Mutating a nanobody against a Leptospira STAS domain-containing protein

Our target was a STAS domain-containing protein from Leptospira: MSDKILVEEKGNTIRVRFMDQILDGNAPELREILADILEKNVQEIYLDLEKVVIVSSLGISRLLSFKNKADEKKMTVKIVNIQDKLKETLKKLMLDQFFGI

The starting binder was this nanobody, numbered sequentially along its chain: ELQLVESGGGLVQAGGSLTVSCAASGFSIDNANLGWSRQAPGKERELVAGIFGSDIKRYADTVKGRFTISRDNAKNTLYLQMNSLKPEDTAMYYCARIDFPSKGSDAYLYWGQGTQVTVSG

The predicted pose of the binder on its target:
């Protein structure tokens, strides 16, 4: 299991913790983990960004794609523990409500 | 060289409709993160509509239900259809490309020269 992304499944809920300060969409394990989560029998997914300071353009695109695919499967995706500066950036881009922030 | 050129602004009566356009050059708008911002006199510039990745569309509450963002990949052009216009929509409208840096800073926005929309009545 990668130390960069920690996945905890409990009941119908998954929490995904991003351990790096930069959420870089080029990380090869990110794509695999998100794809695996979409095949699980869960209803709620929490993306825990407590340690994340910066999301790259590809990083945001992967989260957007993941959320869109999860919505098609009736799975809820929300960001939790987001740092204030990153939250302000997403709010300026009108992506805060999309991610349940 | 990246360029964004807005056009289609003008004077319109309250309750009317107007479409503004943004011709992009130097990059493909296909799957790009793009938006429309506006700046009224004495106010800060605000993003009012965004289109992200595979056509995820977001709108500010003040324009939701009245404005529609879209793109034509063949013409490399972004559009904002504005319906039910109000005097409060009077502003300079700017086309924007949204780039997230790989490290160290906020999302970076490229702006065009803008096109004026004036709503009277």
């Amino acid at each position: 299991m990668s130390d960069k992304i920690l996945v905890e499944e409990k009941g119908n809920t998954i929490r995904v913790r991003f351990m790096d300060q930069i959420l870089d969409g080029n990380a090869p394990e990110l794509r695999e983990i998100l794809a695996d989560i979409l095949e699980k029998n869960v209803q709620e997914i929490y993306l825990d960004l407590e340690k994340v300071v910066i999301v790259s353009s590809l990083g945001i695109s992967r989260l957007l794609s993941f959320k869109n695919k999860a919505d098609e499967k009736k799975m809820t995706v929300k960001i939790v523990n987001i740092q204030d500066k990153l939250k302000e950036t997403l709010k300026k881009l009108m992506l805060d409500q999309f991610f349940g922030i | 060289e990246l360029q964004l050129v807005e056009s289609g602004g003008g004077l319109v009566q309250a309750g009317g409709s107007l479409t503004v356009s943004c011709a992009a050059s130097g990059f493909s708008i296909d799957n790009a993160n793009l938006g429309w911002s506006r700046q009224a006199p004495g106010k800060e510039r605000e993003l009012v509509a965004g289109i992200f990745g595979s056509d995820i569309k977001r709108y500010a509450d003040t324009v939701k239900g009245r404005f529609t963002i879209s793109r034509d990949n063949a013409k490399n052009t972004l559009y904002l259809q504005m319906n039910s216009l109000k005097p409060e929509d009077t502003a300079m409208y700017y086309c924007a490309r949204i780039d997230f840096p790989s490290k160290g800073s906020d999302a970076y926005l490229y702006w065009g020269q803008g096109t004026q929309v004036t709503v009277s009545g």

All structures and mutation effects here came from computational prediction, not measurement.

The first candidate was G53A, at a CDR2 glycine with no steady target contact. Predicted affinity improved. The new methyl group rested against target S61, probably filling a small gap, and G53A entered the working design.

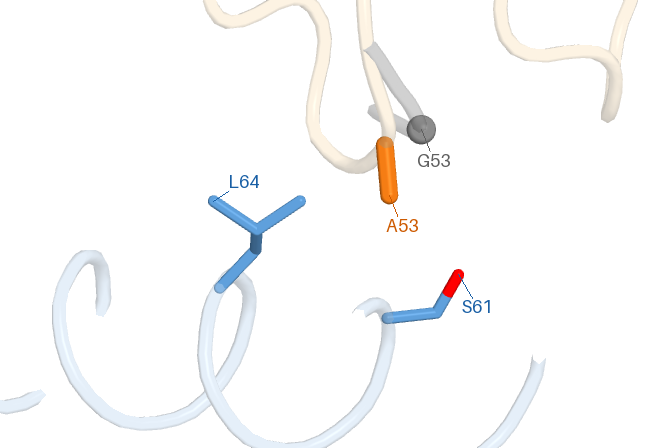
G53A, with the old residue in gray, the new in orange, and target S61 and L64 in blue. These views use one predicted model apiece and draw its polar contacts as dashes; a bond that most other predictions lack is treated as absent in the text.

Next, I56V shortened a CDR2 isoleucine that lay against target L64, N68 and F98. This yielded a binder predicted to grip about as firmly as the working design. Valine kept only F98, while binder F100 picked up target V55, perhaps compensating. The mutation was not kept.

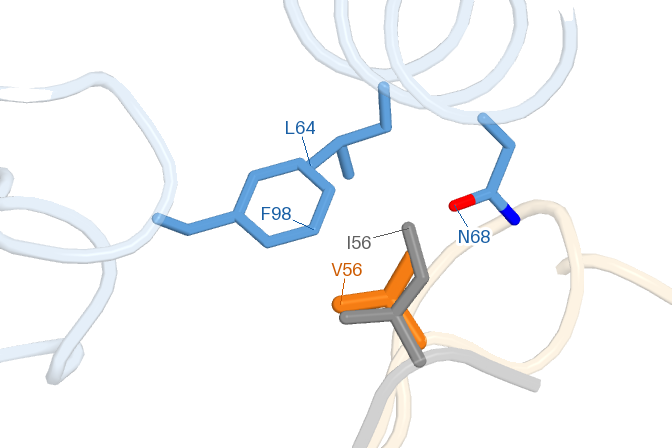
I56V beside target L64, N68 and F98.

I56L/D106I/A107Q changed that isoleucine and two CDR3 residues: D106, which grazed target K85 and T89, and A107, which met target L93. For this variant, predicted binding deteriorated. Leucine reached only target F98, neither new CDR3 residue made steady contact, and binder S54 lost its hydrogen bond to target S65. Any of these losses could have mattered.

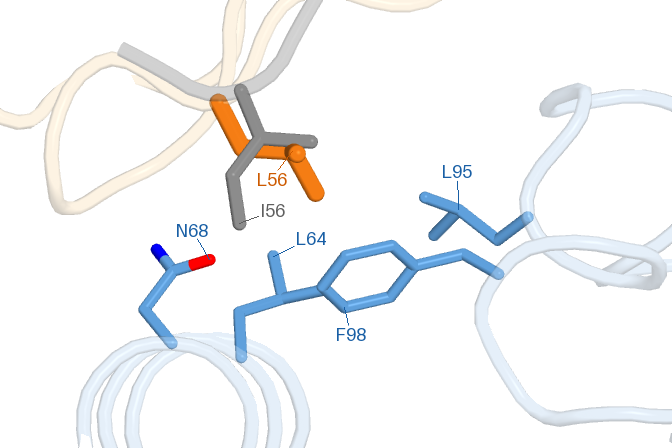
I56L with target L64, N68, L95 and F98.

In R58K/I98T/S102M, the CDR2 arginine had hydrogen-bonded to the backbone of target M94 and leaned on M94 and F98. In CDR3, I98 had touched target L93, and S102 had brushed target I54. With these mutations, the modelled binder held the target far less firmly. No reliable pose emerged, so contacts could not explain the loss.

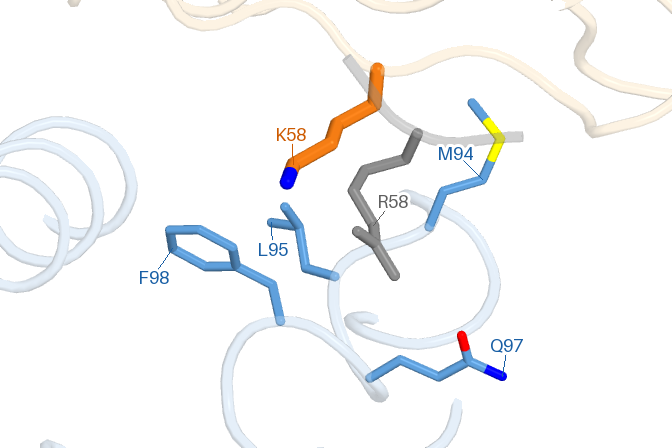
R58K near target M94, L95, Q97 and F98.

F52I/F100L replaced two aromatic rings. F52, in CDR2, sat against target L64 and L95; F100, in CDR3, nestled among target S56, S57, I60 and L93, its backbone hydrogen-bonding to S57. As a result of the pair, predicted affinity fell sharply, and the binder's placement became uncertain. Smaller, branched side chains may have failed to replace one or both flat rings.

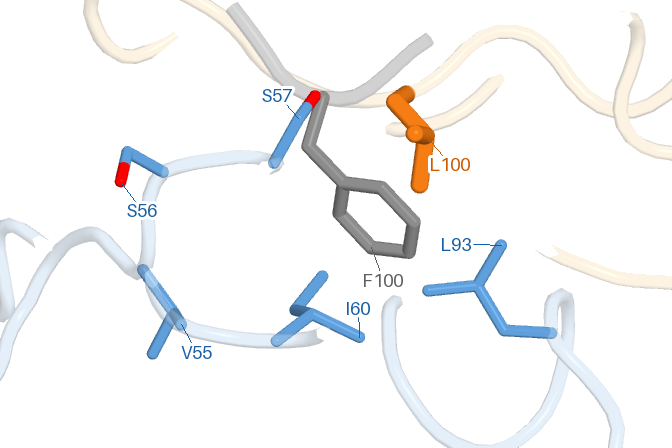
F100L among target S56, S57, I60 and L93.

Then came D106W, at the aspartate that skimmed target K85 and T89. Predicted affinity was roughly maintained. Tryptophan lay against target K92, perhaps too exposed a contact to help, and the working design kept its aspartate.

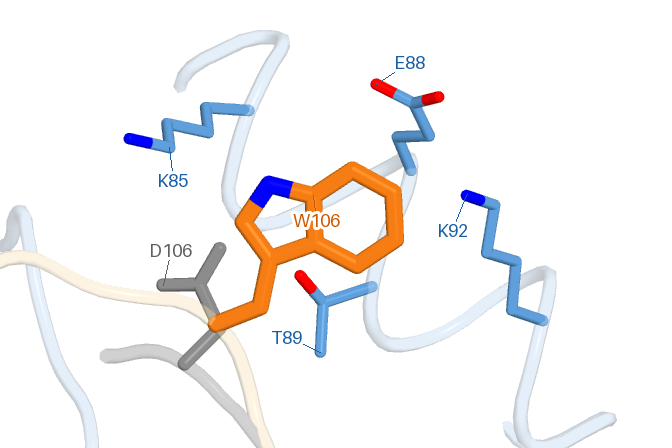
D106W with target K85, E88, T89 and K92.

N33D/F52Y/S102R altered a CDR1 asparagine grazing target S61, the ring on target L64 and L95, and the serine near target I54. It yielded a binder expected to grip about as firmly. Tyrosine kept the ring's contacts and hydrogen-bonded to the backbone of target L93, aspartate made no steady contact, and arginine merely brushed target I22 and I54. The new bond brought no evident net gain, and nothing was adopted.

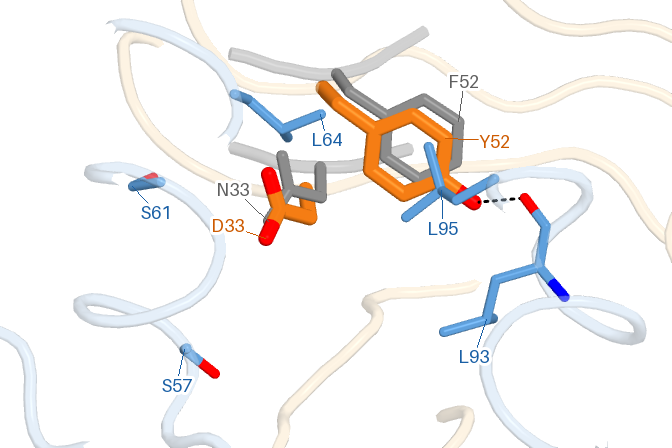
F52Y and N33D with target S61, L64, L93 and L95.

I56N/Y59N/D99T changed the isoleucine on target L64, N68 and F98, along with CDR2's Y59 and CDR3's D99, which lightly touched target M94 and S57 respectively. For this variant, predicted binding deteriorated greatly, leaving no trustworthy pose. A polar asparagine may have suited that largely greasy patch poorly, though either accompanying mutation could have disturbed its loop.

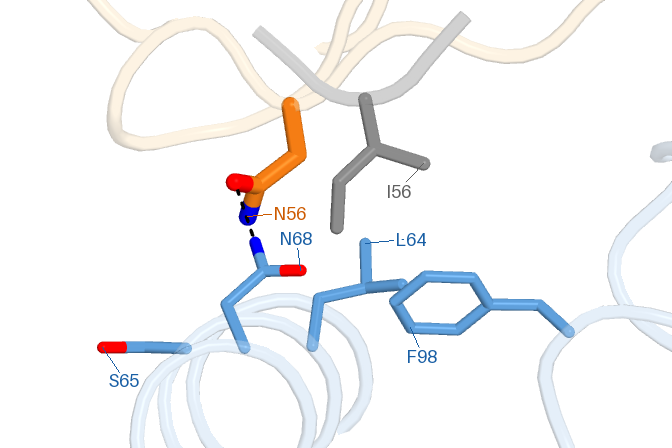
I56N beside target L64, S65, N68 and F98.

F52Y/I56V/R58K combined three mutations we have already met, at CDR2 residues covering target L64, N68, M94, L95 and F98. With them, the modelled binder held the target less firmly. Tyrosine again bonded to target L93. Lysine still touched target M94 and F98 but lacked arginine's backbone hydrogen bond, and binder S54 lost its bond to target S65. Since the other two mutations had been tolerated, R58K was the likeliest cause.

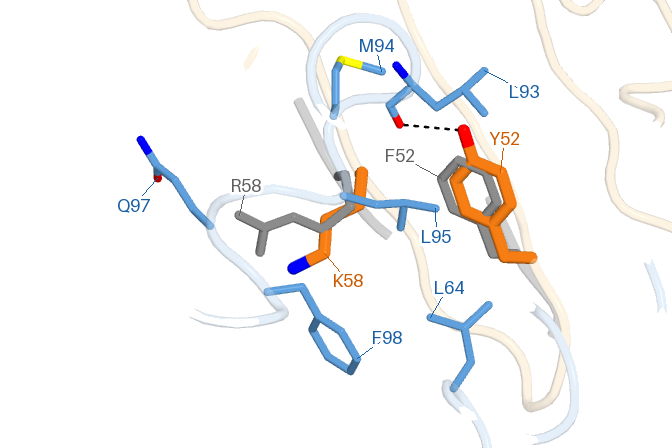
R58K and F52Y with target L64, L93, M94 and F98.

N33A trimmed the CDR1 asparagine that just reached target S61. After this mutation, predicted affinity held about level. Alanine made no steady contact, suggesting that this position contributed little. The working design still carried only G53A.

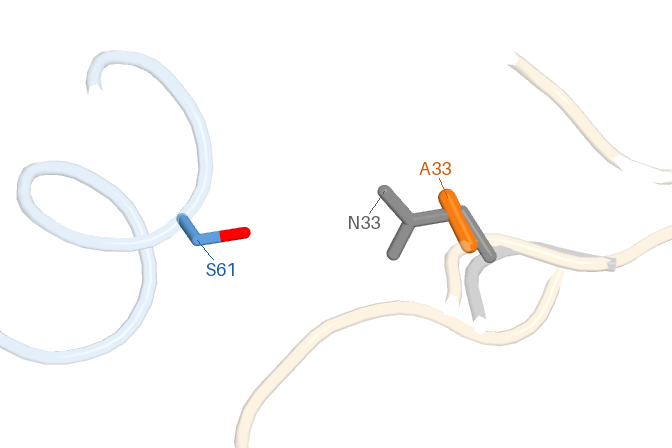
N33A near target S61.

R58W/K103M/D106Y replaced the arginine bonded to target M94, a CDR3 lysine grazing target I54, and the aspartate near target K85 and T89. Predicted affinity worsened severely, and the binder could not be placed with confidence. Position 106 had already accepted a large ring, so suspicion fell more on exchanging the flexible, hydrogen-bonding arginine for rigid tryptophan.

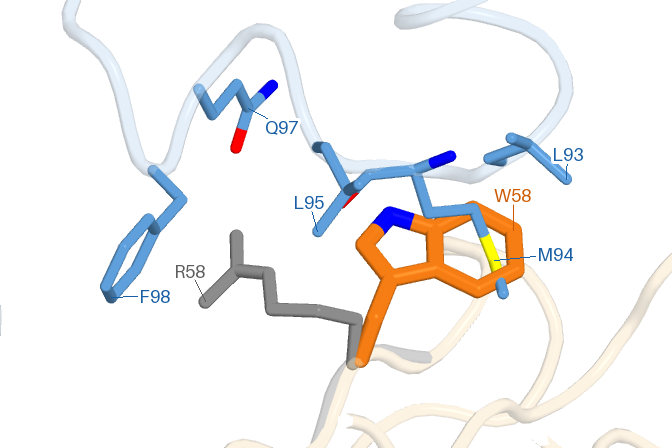
R58W, laid onto the earlier design's pose, with target M94, L95 and F98.

I56M/F100Y/P101H changed the isoleucine on target L64, N68 and F98, the ring against target I60 and L93, and a CDR3 proline skimming target I54 through S57. It yielded a binder predicted to grip far less firmly. There was no dependable pose to inspect, but burying tyrosine's hydroxyl or losing proline's stiffness could have been costly.

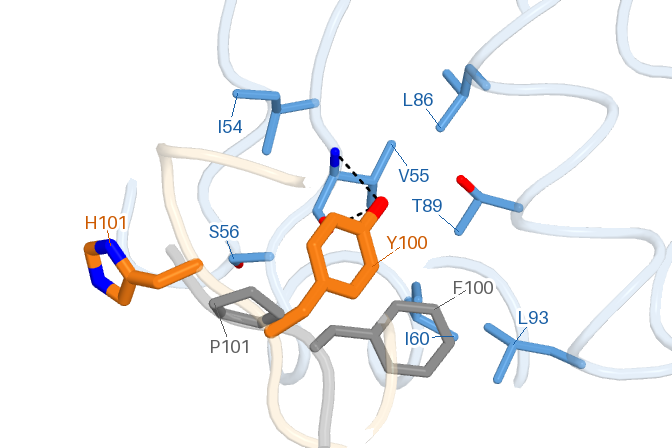
F100Y and P101H among target I54, S56, I60 and L93.

R58M/G104V/A107H removed the arginine bonded to target M94 and enlarged two CDR3 residues, G104 near target I54 and A107 on target L93. For this variant, predicted binding deteriorated. The pose shifted: methionine met target L64 and F98, valine met I54, and histidine stayed on L93. Binder S54 lost target S65, binder I56 lost target F98, and binder F100 traded target S56 for L95. Arginine's hydrogen bond may have been keeping the interface aligned.

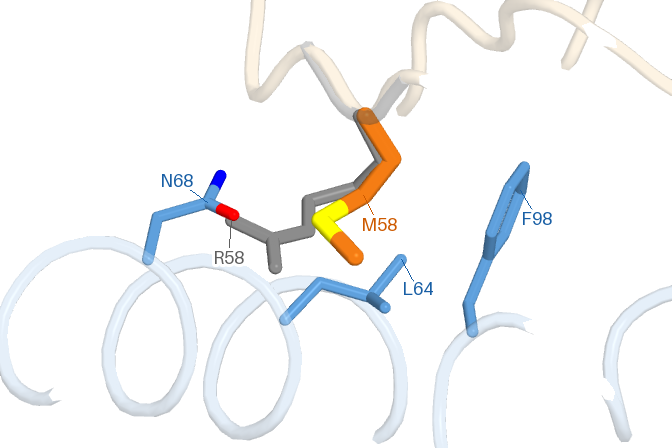
R58M with target L64, N68 and F98, the old binder laid onto the new pose.

F52L/S102R replaced the ring on target L64 and L95 and the serine beside target I54. With this pair, the modelled binder held the target far less firmly and found no convincing pose. S102R had been tolerated in another combination, so the missing aromatic ring was the probable cause.

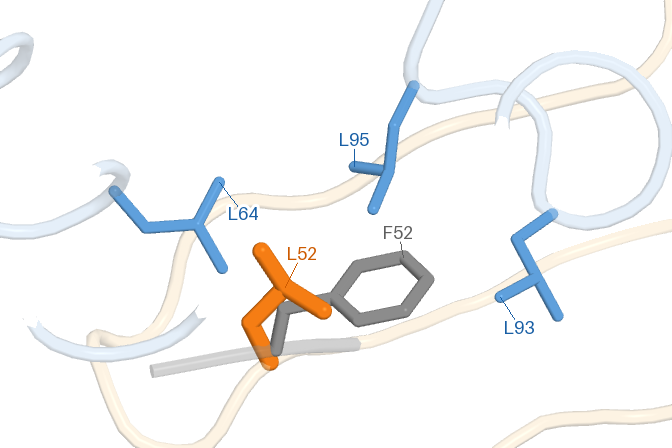
F52L, laid onto the earlier design's pose, with target L64, L93 and L95.

G50M/F100Y/S102N changed a CDR2 glycine grazing target M94, the ring against target I60 and L93, and that same serine. As a result, predicted affinity dropped steeply, with no reliable pose. F100Y had now appeared in two large losses, though never alone, and methionine might also have crowded the space beside target M94.

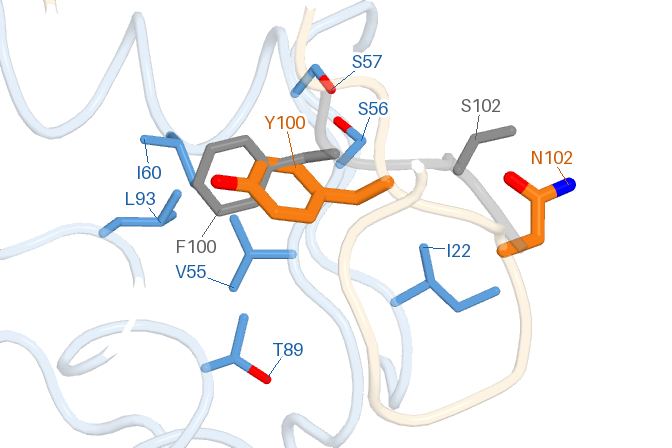
F100Y and S102N with target I22, S56, I60 and L93.

S102T/L109F paired the serine near target I54 with a CDR3 leucine that had no steady contact. Predicted affinity improved. Phenylalanine settled on target L93, threonine brushed target I22, I54 and S56, and binder A53 gained target L64. The ring's added hydrophobic contact was a plausible reason, although neither mutation was tested alone. Both joined the working design.

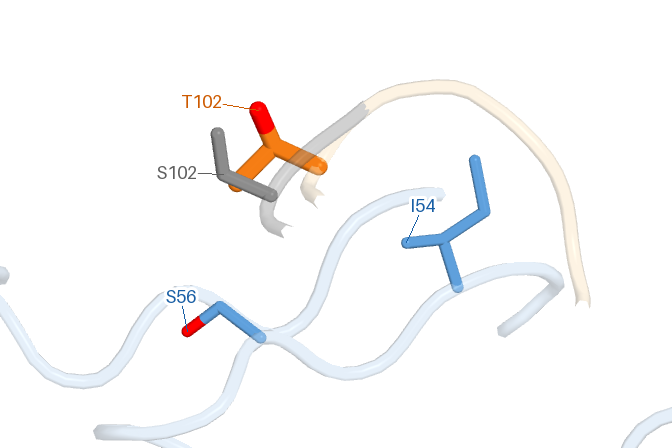
S102T beside target I54 and S56.

In F52Y/S54D/G104S, the ring had been touching target L64, L93 and L95, CDR2's S54 had bonded to target S65 and touched N68, and the glycine had grazed target I54. This yielded a binder predicted to grip more firmly. Tyrosine hydrogen-bonded to the backbone of target L93, aspartate both bonded to and pressed against target S65, and the new serine only skimmed target I54. The polar contacts may have worked together, since tyrosine's bond had not sufficed earlier. All three were carried forward.

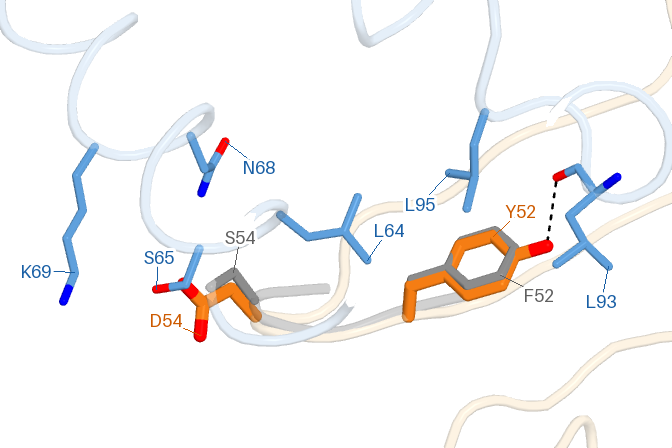
F52Y and S54D with target L64, S65, L93 and L95.

P101S/K103H/S105A changed two CDR3 residues lightly touching target I54, and S105, whose backbone hydrogen-bonded to target T89. For this variant, predicted binding improved. Alanine kept that bond and added contacts with target K85 and L86, while the other two remained peripheral. Binder F100 gained target L90 but lost its backbone-to-backbone bond with target S57. Closer nonpolar packing possibly outweighed that loss, and all three mutations were kept.

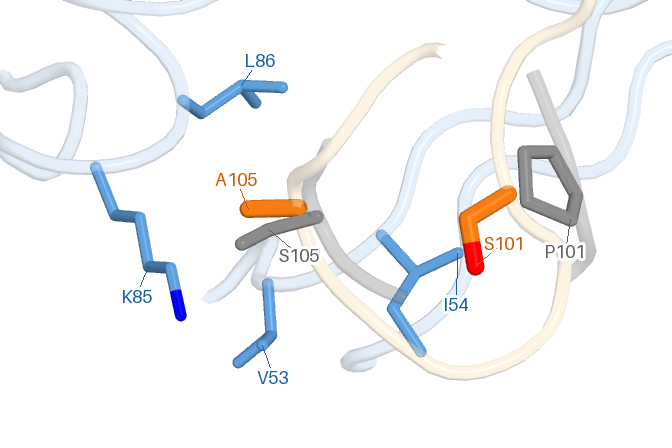
S105A and P101S with target V53, I54, K85 and L86.

The best design overall, predicted to bind far better than the start, carried F52Y/G53A/S54D/P101S/S102T/K103H/G104S/S105A/L109F: ELQLVESGGGLVQAGGSLTVSCAASGFSIDNANLGWSRQAPGKERELVAGIYADDIKRYADTVKGRFTISRDNAKNTLYLQMNSLKPEDTAMYYCARIDFSTHSADAYFYWGQGTQVTVSG

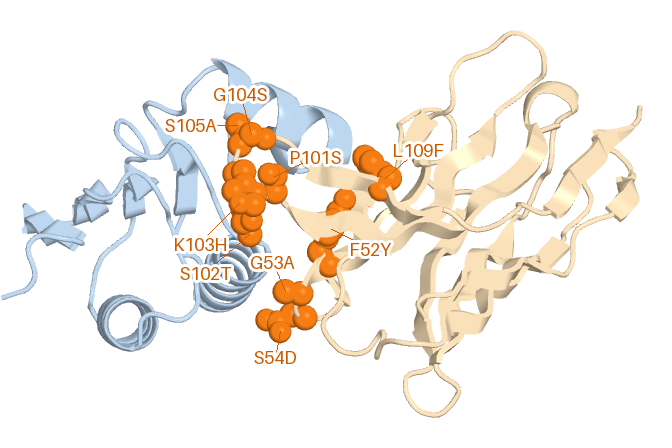
The whole final complex, with the target pale blue, the binder pale orange, and side chains that differ from the start as orange spheres.

So what did this target want? The predictions favored covering its hydrophobic surface, around I60, L64, L93, M94, L95 and F98, while hydrogen-bonding to the nearby backbone. On the binder, that meant an aromatic ring at 52, arginine at 58 and phenylalanine at 100, supported by L47, I98 and a branched hydrophobic residue, isoleucine or valine, at 56.

They also favored modest additions around that core. Alanine at 53 helped on its own, whereas tyrosine at 52, aspartate at 54, alanine at 105 and phenylalanine at 109 were favored as members of groups. Single mutations at binder positions 33 and 106 made little difference. The changes to avoid, judging from combinations, were aliphatic residues at 52, leucine or tyrosine at 100, and giving up the arginine at 58.